Editing a nanobody against a Marinifilaceae RNA-binding protein

The surface this nanobody covers is mostly helical, with a short stretch of strand at one edge, and it mixes exposed hydrophobic side chains with charged and polar ones. It belongs to an RNA-binding protein from Marinifilaceae, and the sequence used here may be a single domain of that protein. Every structure below comes from computation, so read each effect on binding as a prediction and not a measurement.

Target sequence: MRRSNTKKIDELIRQVLKENNLDGRLKEYELVNSWEKVIGKSVANATTEIYIRNRKLFVKVRSSVIRNELIMIREGLIRALNREAQANIIDDIVVR

Starting nanobody: QVQLVESGGGLVQPGGSLRLSCAASGFTIRYYIMAWFRQAPGKEREGVSWLFNGPSITTYVDSVKDRFTISRHNANNTVYLQMNMLKPEDTAIYYCAAARVRARGSDTSFNVYWGQGTQVTVSS

Predicted starting complex, target first:
Amino acid sequence: MRRSNTKKIDELIRQVLKENNLDGRLKEYELVNSWEKVIGKSVANATTEIYIRNRKLFVKVRSSVIRNELIMIREGLIRALNREAQANIIDDIVVR
Amino acid sequence: QVQLVESGGGLVQPGGSLRLSCAASGFTIRYYIMAWFRQAPGKEREGVSWLFNGPSITTYVDSVKDRFTISRHNANNTVYLQMNMLKPEDTAIYYCAAARVRARGSDTSFNVYWGQGTQVTVSS
């Protein structure tokens, strides 16, 4: 039978992250999870790749119009995304 | 409306293979931690495999390592679990789960969505 206990599941997720040496990357997952909230559904649906490497957020979008929009608002996006993660996780966004 | 629907379970002989599918609707799996859990009769639900989304990393519980492979196809919003070399101890209801991180100071919590489960039975 399906058992839905948020506390137990949270503990399991944290344990898996720790066991795989990914617990230090939790803030990165928080940041990436917030992309759709910060940028909106339209841009999120056009996003084909998103990840963090070396304090940079790499974002691939399938529209040159959206790419240009992201580049224009990049500094504001960096601040908004770091705010969602409550930490200075990224210092740049690379749009492809 | 958020929904996860598992399929592909069934009866298989030891040594056989099955591929489970988890079709998601109402949200985009790319932005979620995706996972498979299982629950054998009389046991607590346990994590089987995890797919993290930024960076993309997969992990497995030791008992299924090198036999099971988790993957996702973002274009069709579906996660798969390829299960090879199945053993009787793999018999369980398999659940797909999607987790989103909630930012809460130092105590991070998650919103978790569950599928209804699909039965896998390994028996000769």

Residues are numbered sequentially along each chain, without an antibody numbering scheme. The nanobody reaches the target through its three binding loops, CDR1, CDR2 and CDR3, and some framework residues. Each mutant is built from and compared with the parent, meaning the best design so far. All edits are in the binder.

When introduced into the starting binder, Tyr31Phe + Gly54Pro greatly improves predicted binding. In CDR1, Tyr31 lies against target Trp35, Ala44 and Ile50 and hydrogen bonds to the Ala44 backbone. Phenylalanine gives up that bond but adds contact with target Val32, Glu36 and Thr47. In CDR2, proline turns a glancing approach into packing against target Tyr29, Val32 and Tyr51, with a backbone hydrogen bond to Tyr29. Both edits plausibly suit this largely nonpolar patch, though this mutant cannot divide the credit. It becomes the parent.

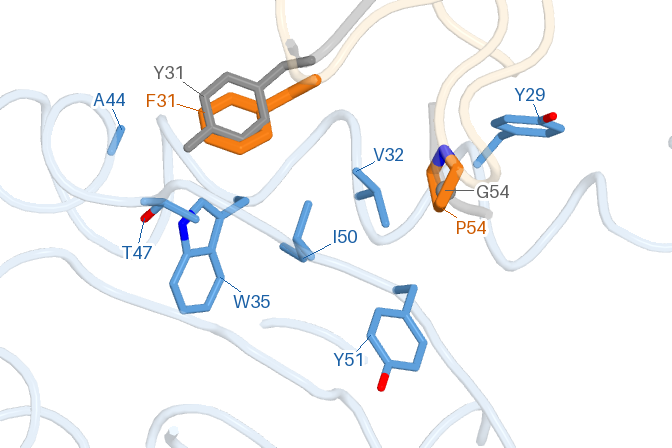
Tyr31Phe + Gly54Pro near target Tyr29, Val32, Trp35 and Ile50, with old side chains gray, new ones orange and target residues blue. Dashes in these pictures mark polar contacts in a single prediction; only those that persist from model to model count as bonds in the text.

Thr28His + Thr108Tyr pushes predicted binding sharply downward. In CDR1, Thr28 hydrogen bonds to target Glu36, whereas histidine turns to Ala44 and Asn45. In CDR3, tyrosine keeps the backbone bond to target Arg14 but trades Leu26 for Lys27, which loses its contacts with binder Ala103. Either larger side chain could be responsible, and the parent stays.

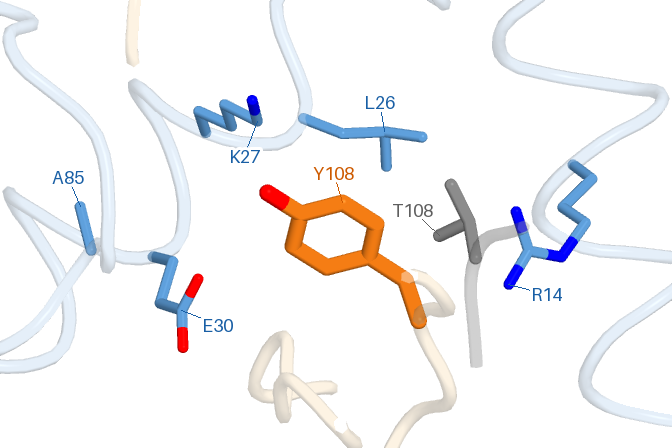
Thr108Tyr beside target Arg14, Leu26 and Lys27.

For the Pro54Glu mutant, predicted affinity stays about level with the parent. Glutamate still touches target Tyr51, but loses Tyr29 and Val32 and sits near the like charge of Glu49. The contacts do not explain why this costs so little. Proline is retained, although it appears replaceable.

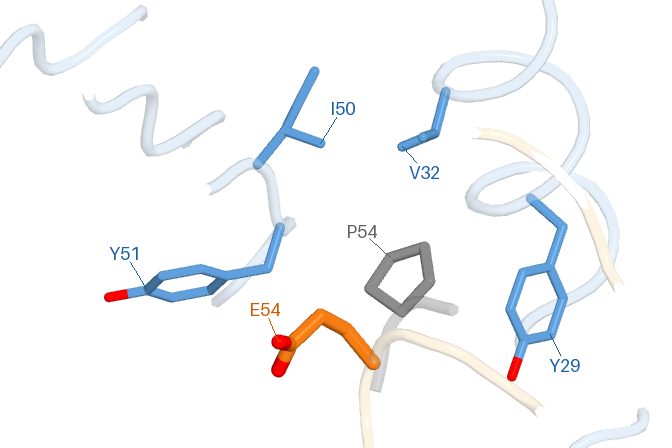
Pro54Glu with target Tyr29, Val32, Ile50 and Tyr51.

In this binder, Phe52Met severely impairs predicted binding. The CDR2 phenylalanine covers a hydrophobic cluster of target Val16, Leu17 and Leu22. Methionine keeps only Leu17 of these and picks up Tyr29, while binder Phe31 loses part of its hold. A flexible chain probably replaces the broad, rigid ring poorly.

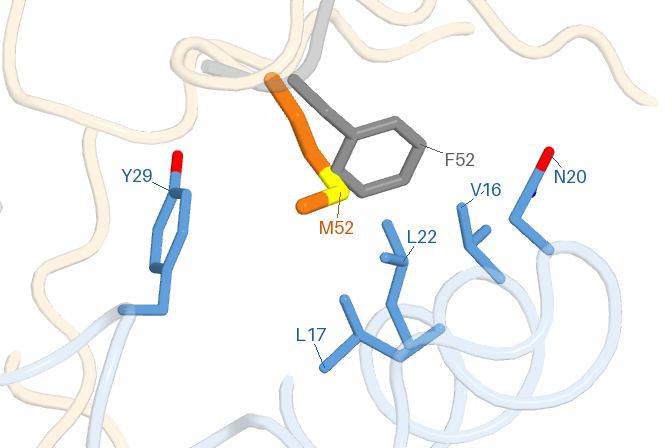
Phe52Met among target Val16, Leu17, Leu22 and Tyr29.

Phe31Tyr + Phe110Leu drives modeled binding far down. Tyrosine regains its bond to the target Ala44 backbone but lets go of Val32, Glu36 and Thr47. In CDR3, Phe110 spans target Asp10, Ile13, Arg14 and Leu17, while the smaller leucine reaches only Asp10 and Ile13 and loses the backbone bond to Asp10. Packing thins at both sites, so neither edit alone can be blamed.

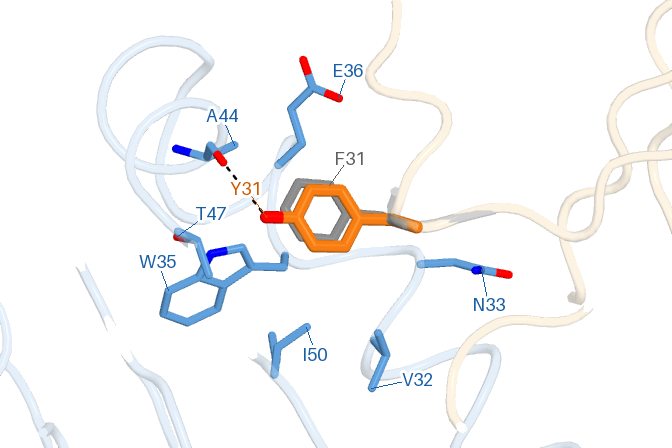
Phe31Tyr with target Val32, Trp35, Glu36 and Ala44.

With Arg104Asn, expected affinity is essentially unchanged. This CDR3 arginine forms a salt bridge with target Glu30 and a hydrogen bond with Gln86, but also lies near the positive Lys27. Asparagine makes no lasting contact. Attraction and repulsion may roughly cancel, or these polar contacts may be worth little in competition with water. The parent keeps arginine.

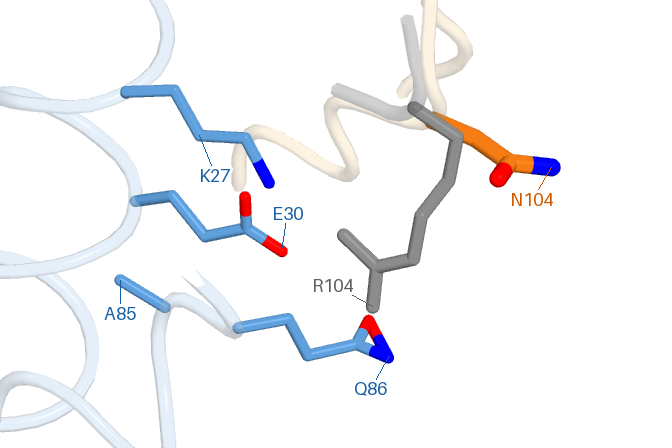
Arg104Asn near target Lys27, Glu30 and Gln86.

Introducing Phe27Ala + Arg104Glu is predicted to weaken binding greatly. Phe27 in CDR1 only grazes target Glu36, yet in this mutant the neighboring binder Thr28 loses its hydrogen bonds to that residue. Glu104 forfeits the salt bridge and merely brushes target Gln86. Since losing the arginine was tolerated before, the cause may be a CDR1 loop deprived of support or the new negative charge.

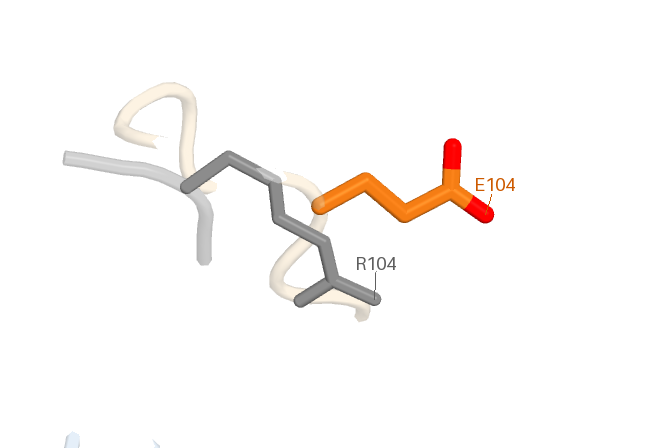
Arg104Glu, with the old binder laid onto the new pose and no target residue close enough to be drawn.

Phe31Lys sends predicted binding steeply downward. The model cannot place this mutant on the target with confidence, so there are no new contacts to interpret. A charged, flexible chain is probably a poor substitute for a ring lodged among target Val32, Trp35, Ala44 and Ile50.

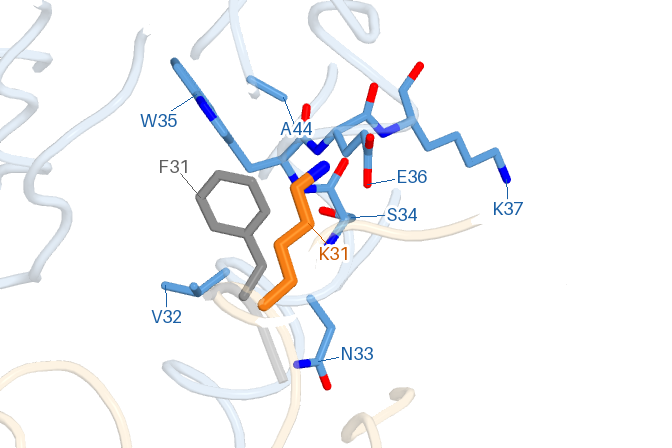
Phe31Lys laid onto the parent's pose, near target Val32, Trp35, Glu36 and Ala44.

For the Pro55Gly mutant, predicted affinity falls below the parent's. Pro55 in CDR2 rests against target Leu22 and Arg25. Glycine holds neither, and the adjacent binder Pro54 loses its backbone bond to target Tyr29. Proline likely supplies both a nonpolar surface and stiffness to the loop.

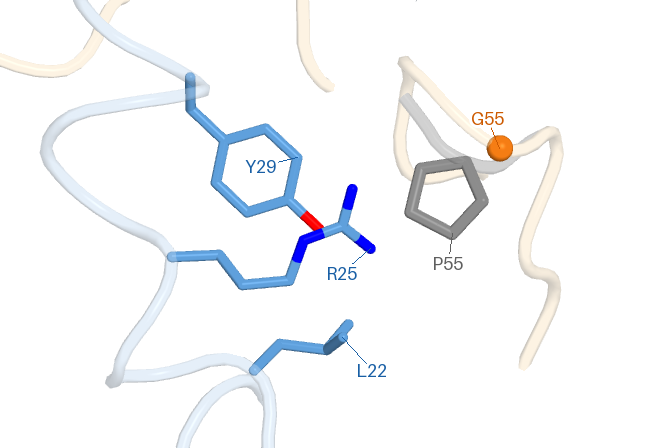
Pro55Gly beside target Leu22, Arg25 and Tyr29.

Placed in the parent, Trp50Ala strongly impairs modeled binding. The large CDR2 ring covers target Ile13 and Val16, whereas alanine only skims Leu12. Binder Ile33 and Phe37 find new contacts on that helix, but Phe52 and Phe31 lose some of theirs. Removing so much bulk seems to leave a gap that rearrangement cannot fill.

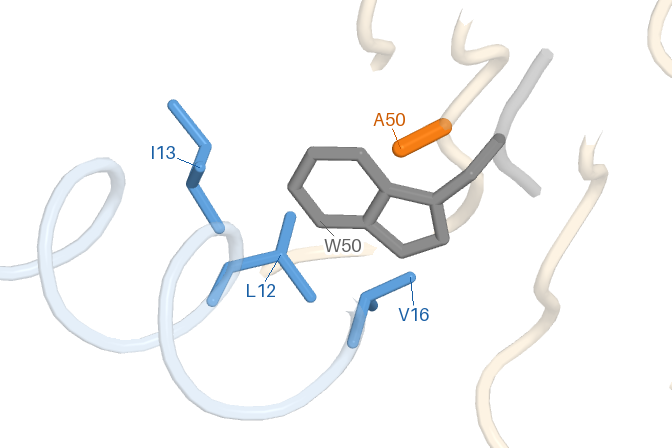
Trp50Ala facing target Leu12, Ile13 and Val16.

Phe31Tyr + Pro54Val pulls predicted binding far downward. Valine preserves most of proline's contacts, though not target Tyr51. Tyrosine again loses target Val32, Glu36 and Thr47, and the backbone bonds from binder residues 31 and 101 to target Asn33 disappear. Given that position 54 tolerated glutamate, tyrosine is the likelier cause, but it is not isolated here.

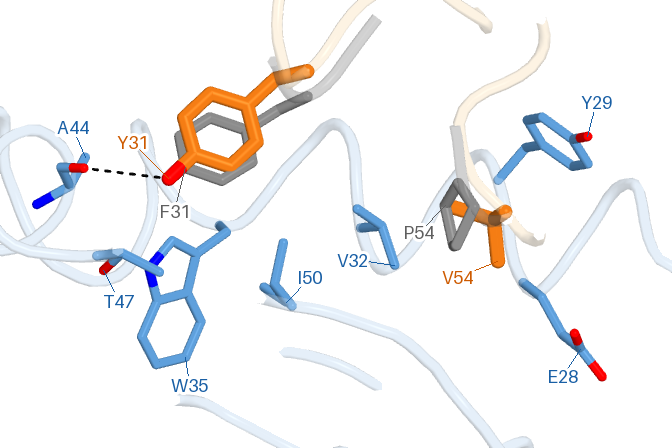
Phe31Tyr + Pro54Val with target Tyr29, Val32, Trp35 and Ile50.

For Phe52Leu, computed affinity falls relative to the parent, though less steeply than with methionine. Leucine retains target Val16, Leu17 and Leu22 and adds Asn20, but binder Pro55 and Thr59 lose contact with target Arg25 and Asn20, respectively. Touching the same residues need not mean fitting equally well, and the ring may seat the surrounding loop better.

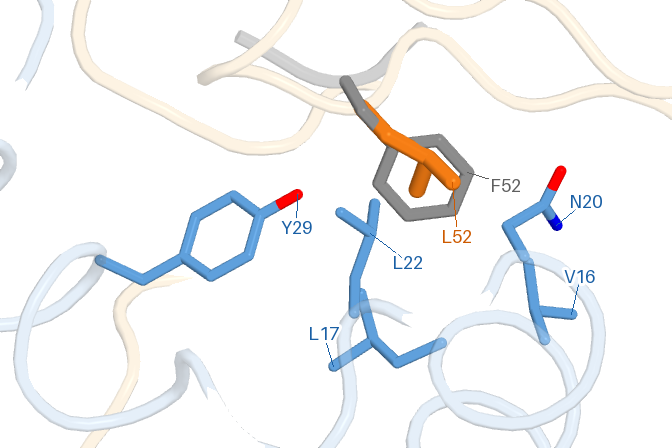
Phe52Leu among target Val16, Leu17, Asn20 and Leu22.

When introduced into this binder, Tyr32Phe improves predicted binding. The CDR1 tyrosine makes only marginal contact with target Asn33, while phenylalanine settles against it. Removing the hydroxyl may let the ring approach without the cost of stripping water from a polar group. This mutant becomes the parent.

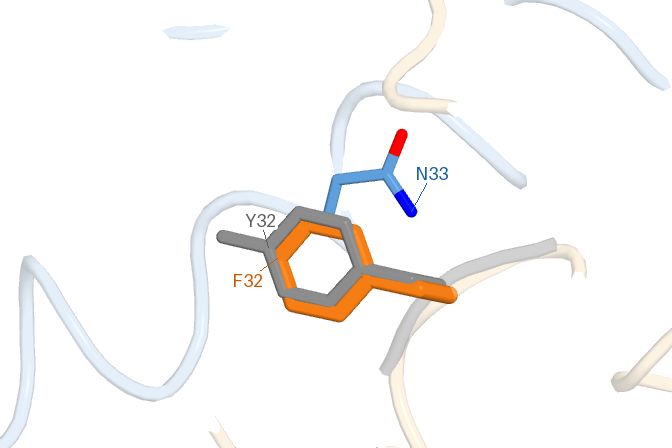
Tyr32Phe next to target Asn33.

Ile33Ala pushes expected binding a long way down. This CDR1 isoleucine lies only at the fringe of target Leu17 and Tyr29, and alanine reaches neither. Binder Arg104 also loses its bond to target Gln86. These small changes do not account for so large a drop. Isoleucine may instead brace the binder's own contact residues.

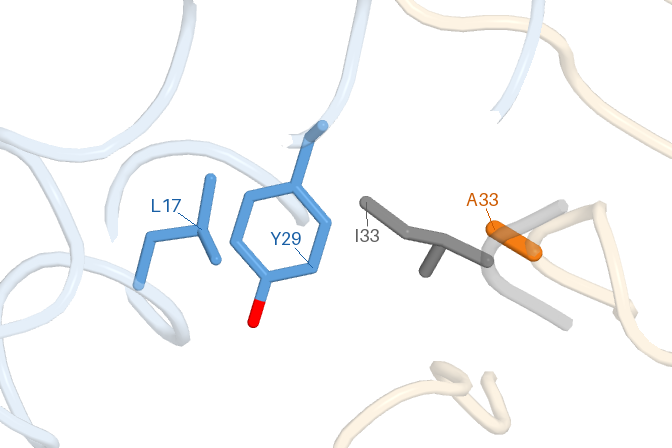
Ile33Ala near target Leu17 and Tyr29.

For the Ala99Ile mutant, predicted affinity rises above the parent's. At the base of CDR3, alanine scarcely reaches target Ile13 and Asn33, whereas isoleucine makes firm contact with Ile13. Filling space beside a hydrophobic side chain apparently outweighs the loss of the backbone bond between binder Phe110 and target Asp10. This is the new parent.

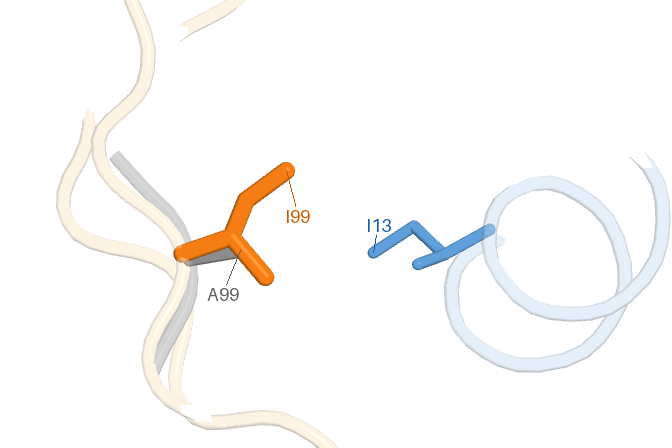
Ala99Ile beside target Ile13.

Introducing Thr108Ala has no clear effect on predicted binding. Like threonine, alanine makes the backbone bond to target Arg14 and touches Leu26. A backbone interaction needs no particular side chain, which may explain why a smaller one suffices. The parent keeps threonine.

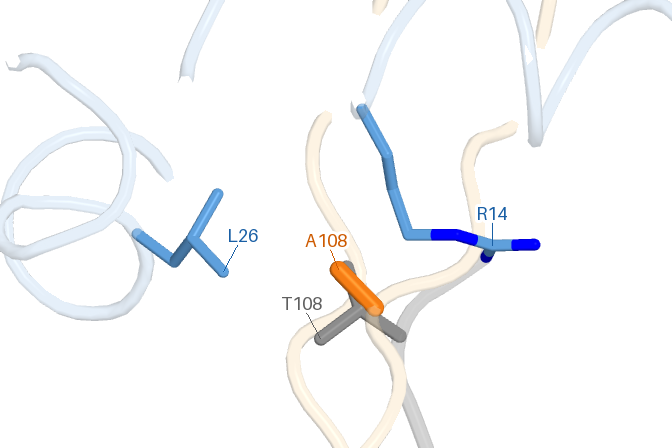
Thr108Ala with target Arg14 and Leu26.

Phe31Tyr, on its own, moves predicted binding sharply downward. Tyrosine keeps most of the phenylalanine's contacts and hydrogen bonds to the target Ala44 backbone, but loses Glu36, while binder Phe32 comes away from target Asn33. This mutant isolates the cost of the hydroxyl, which probably shifts the ring and its loop in a snug pocket. An added hydrogen bond is not automatically a gain.

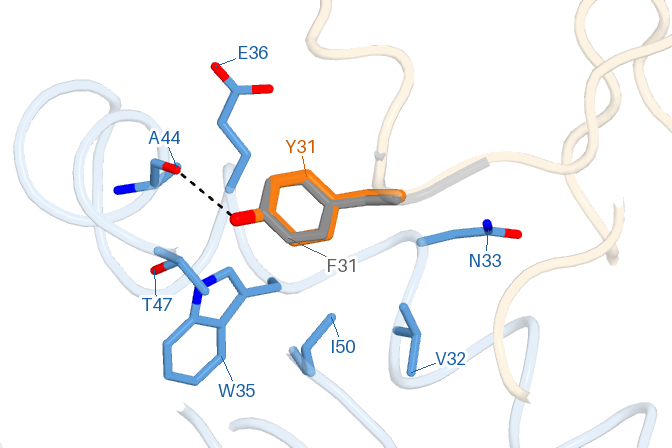
Phe31Tyr among target Val32, Asn33, Trp35, Glu36 and Ala44.

For Phe31Tyr + Phe32Tyr, modeled affinity falls far below the parent's. Tyr31 again exchanges contact with target Glu36 for the bond to Ala44, and Tyr32 only brushes target Asn33. This agrees with the single edits, which favor phenylalanine at both positions.

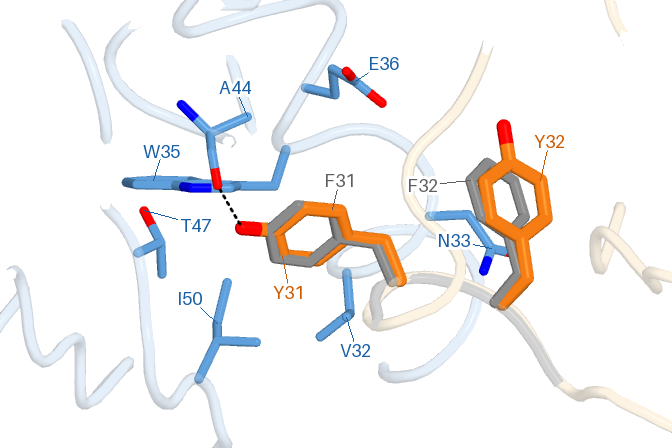
Phe31Tyr + Phe32Tyr with target Asn33, Trp35, Glu36 and Ala44.

In this binder, Phe52Asp greatly impairs predicted binding. Aspartate gains a salt bridge to target Arg25 and a hydrogen bond to Tyr29, but abandons Val16, Leu17 and Leu22. Binder Pro54 also loses target Tyr29, and Pro55 loses Leu22. The polar gains seem unable to repay the lost hydrophobic packing, and the parent stays.

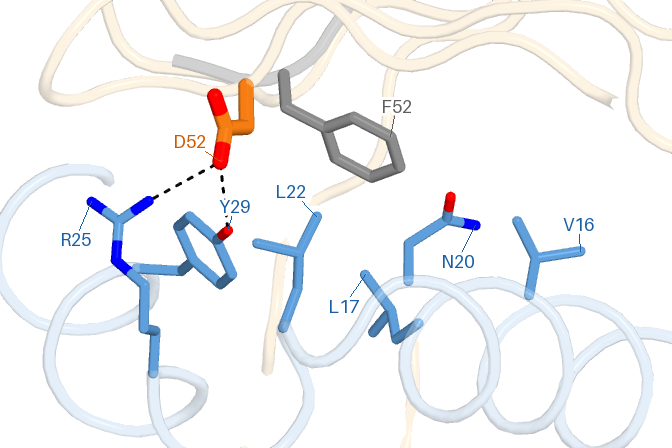
Phe52Asp near target Val16, Leu17, Leu22, Arg25 and Tyr29.

The best design overall carries Tyr31Phe + Tyr32Phe + Gly54Pro + Ala99Ile. It is predicted to bind far better than the starting nanobody, and its interface is modeled with confidence.

Final nanobody: QVQLVESGGGLVQPGGSLRLSCAASGFTIRFFIMAWFRQAPGKEREGVSWLFNPPSITTYVDSVKDRFTISRHNANNTVYLQMNMLKPEDTAIYYCAAIRVRARGSDTSFNVYWGQGTQVTVSS

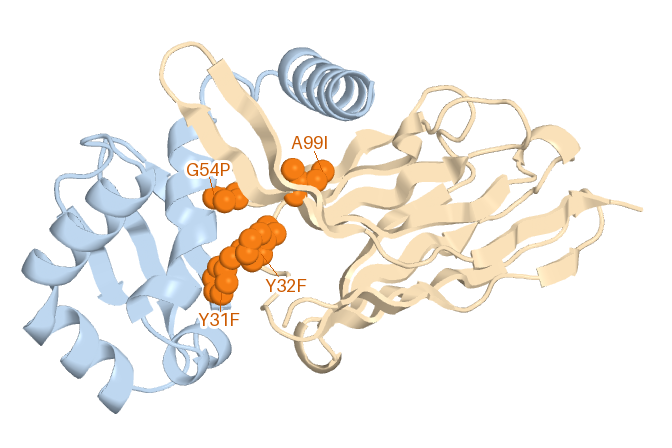
The final complex, with the target pale blue, the binder pale orange and side chains that differ from the start as orange spheres.

For this target, the predictions favor well-fitted nonpolar side chains in two regions. One is the pocket of target Val32, Trp35, Ala44 and Ile50, best served by phenylalanine at binder position 31, with another at 32 against target Asn33. The other is the helical face around target Ile13, Val16, Leu17 and Leu22, which favors tryptophan at binder position 50, phenylalanine at 52, proline at 55 and isoleucine at 99. Binder Ile33 is worth keeping despite its modest contact. So, more tentatively, are Phe27, Thr28 and Phe110, which were changed only in combinations.

Binder positions 54, 104 and 108 look more permissive, accepting glutamate, asparagine and alanine, respectively, without gain. The predictions disfavor hydroxyls on the rings at 31 and 32, charge at 31 or 52, aliphatic substitutes for the ring at 52, and trimming 33, 50 or 55, even when a new hydrogen bond or salt bridge comes in exchange.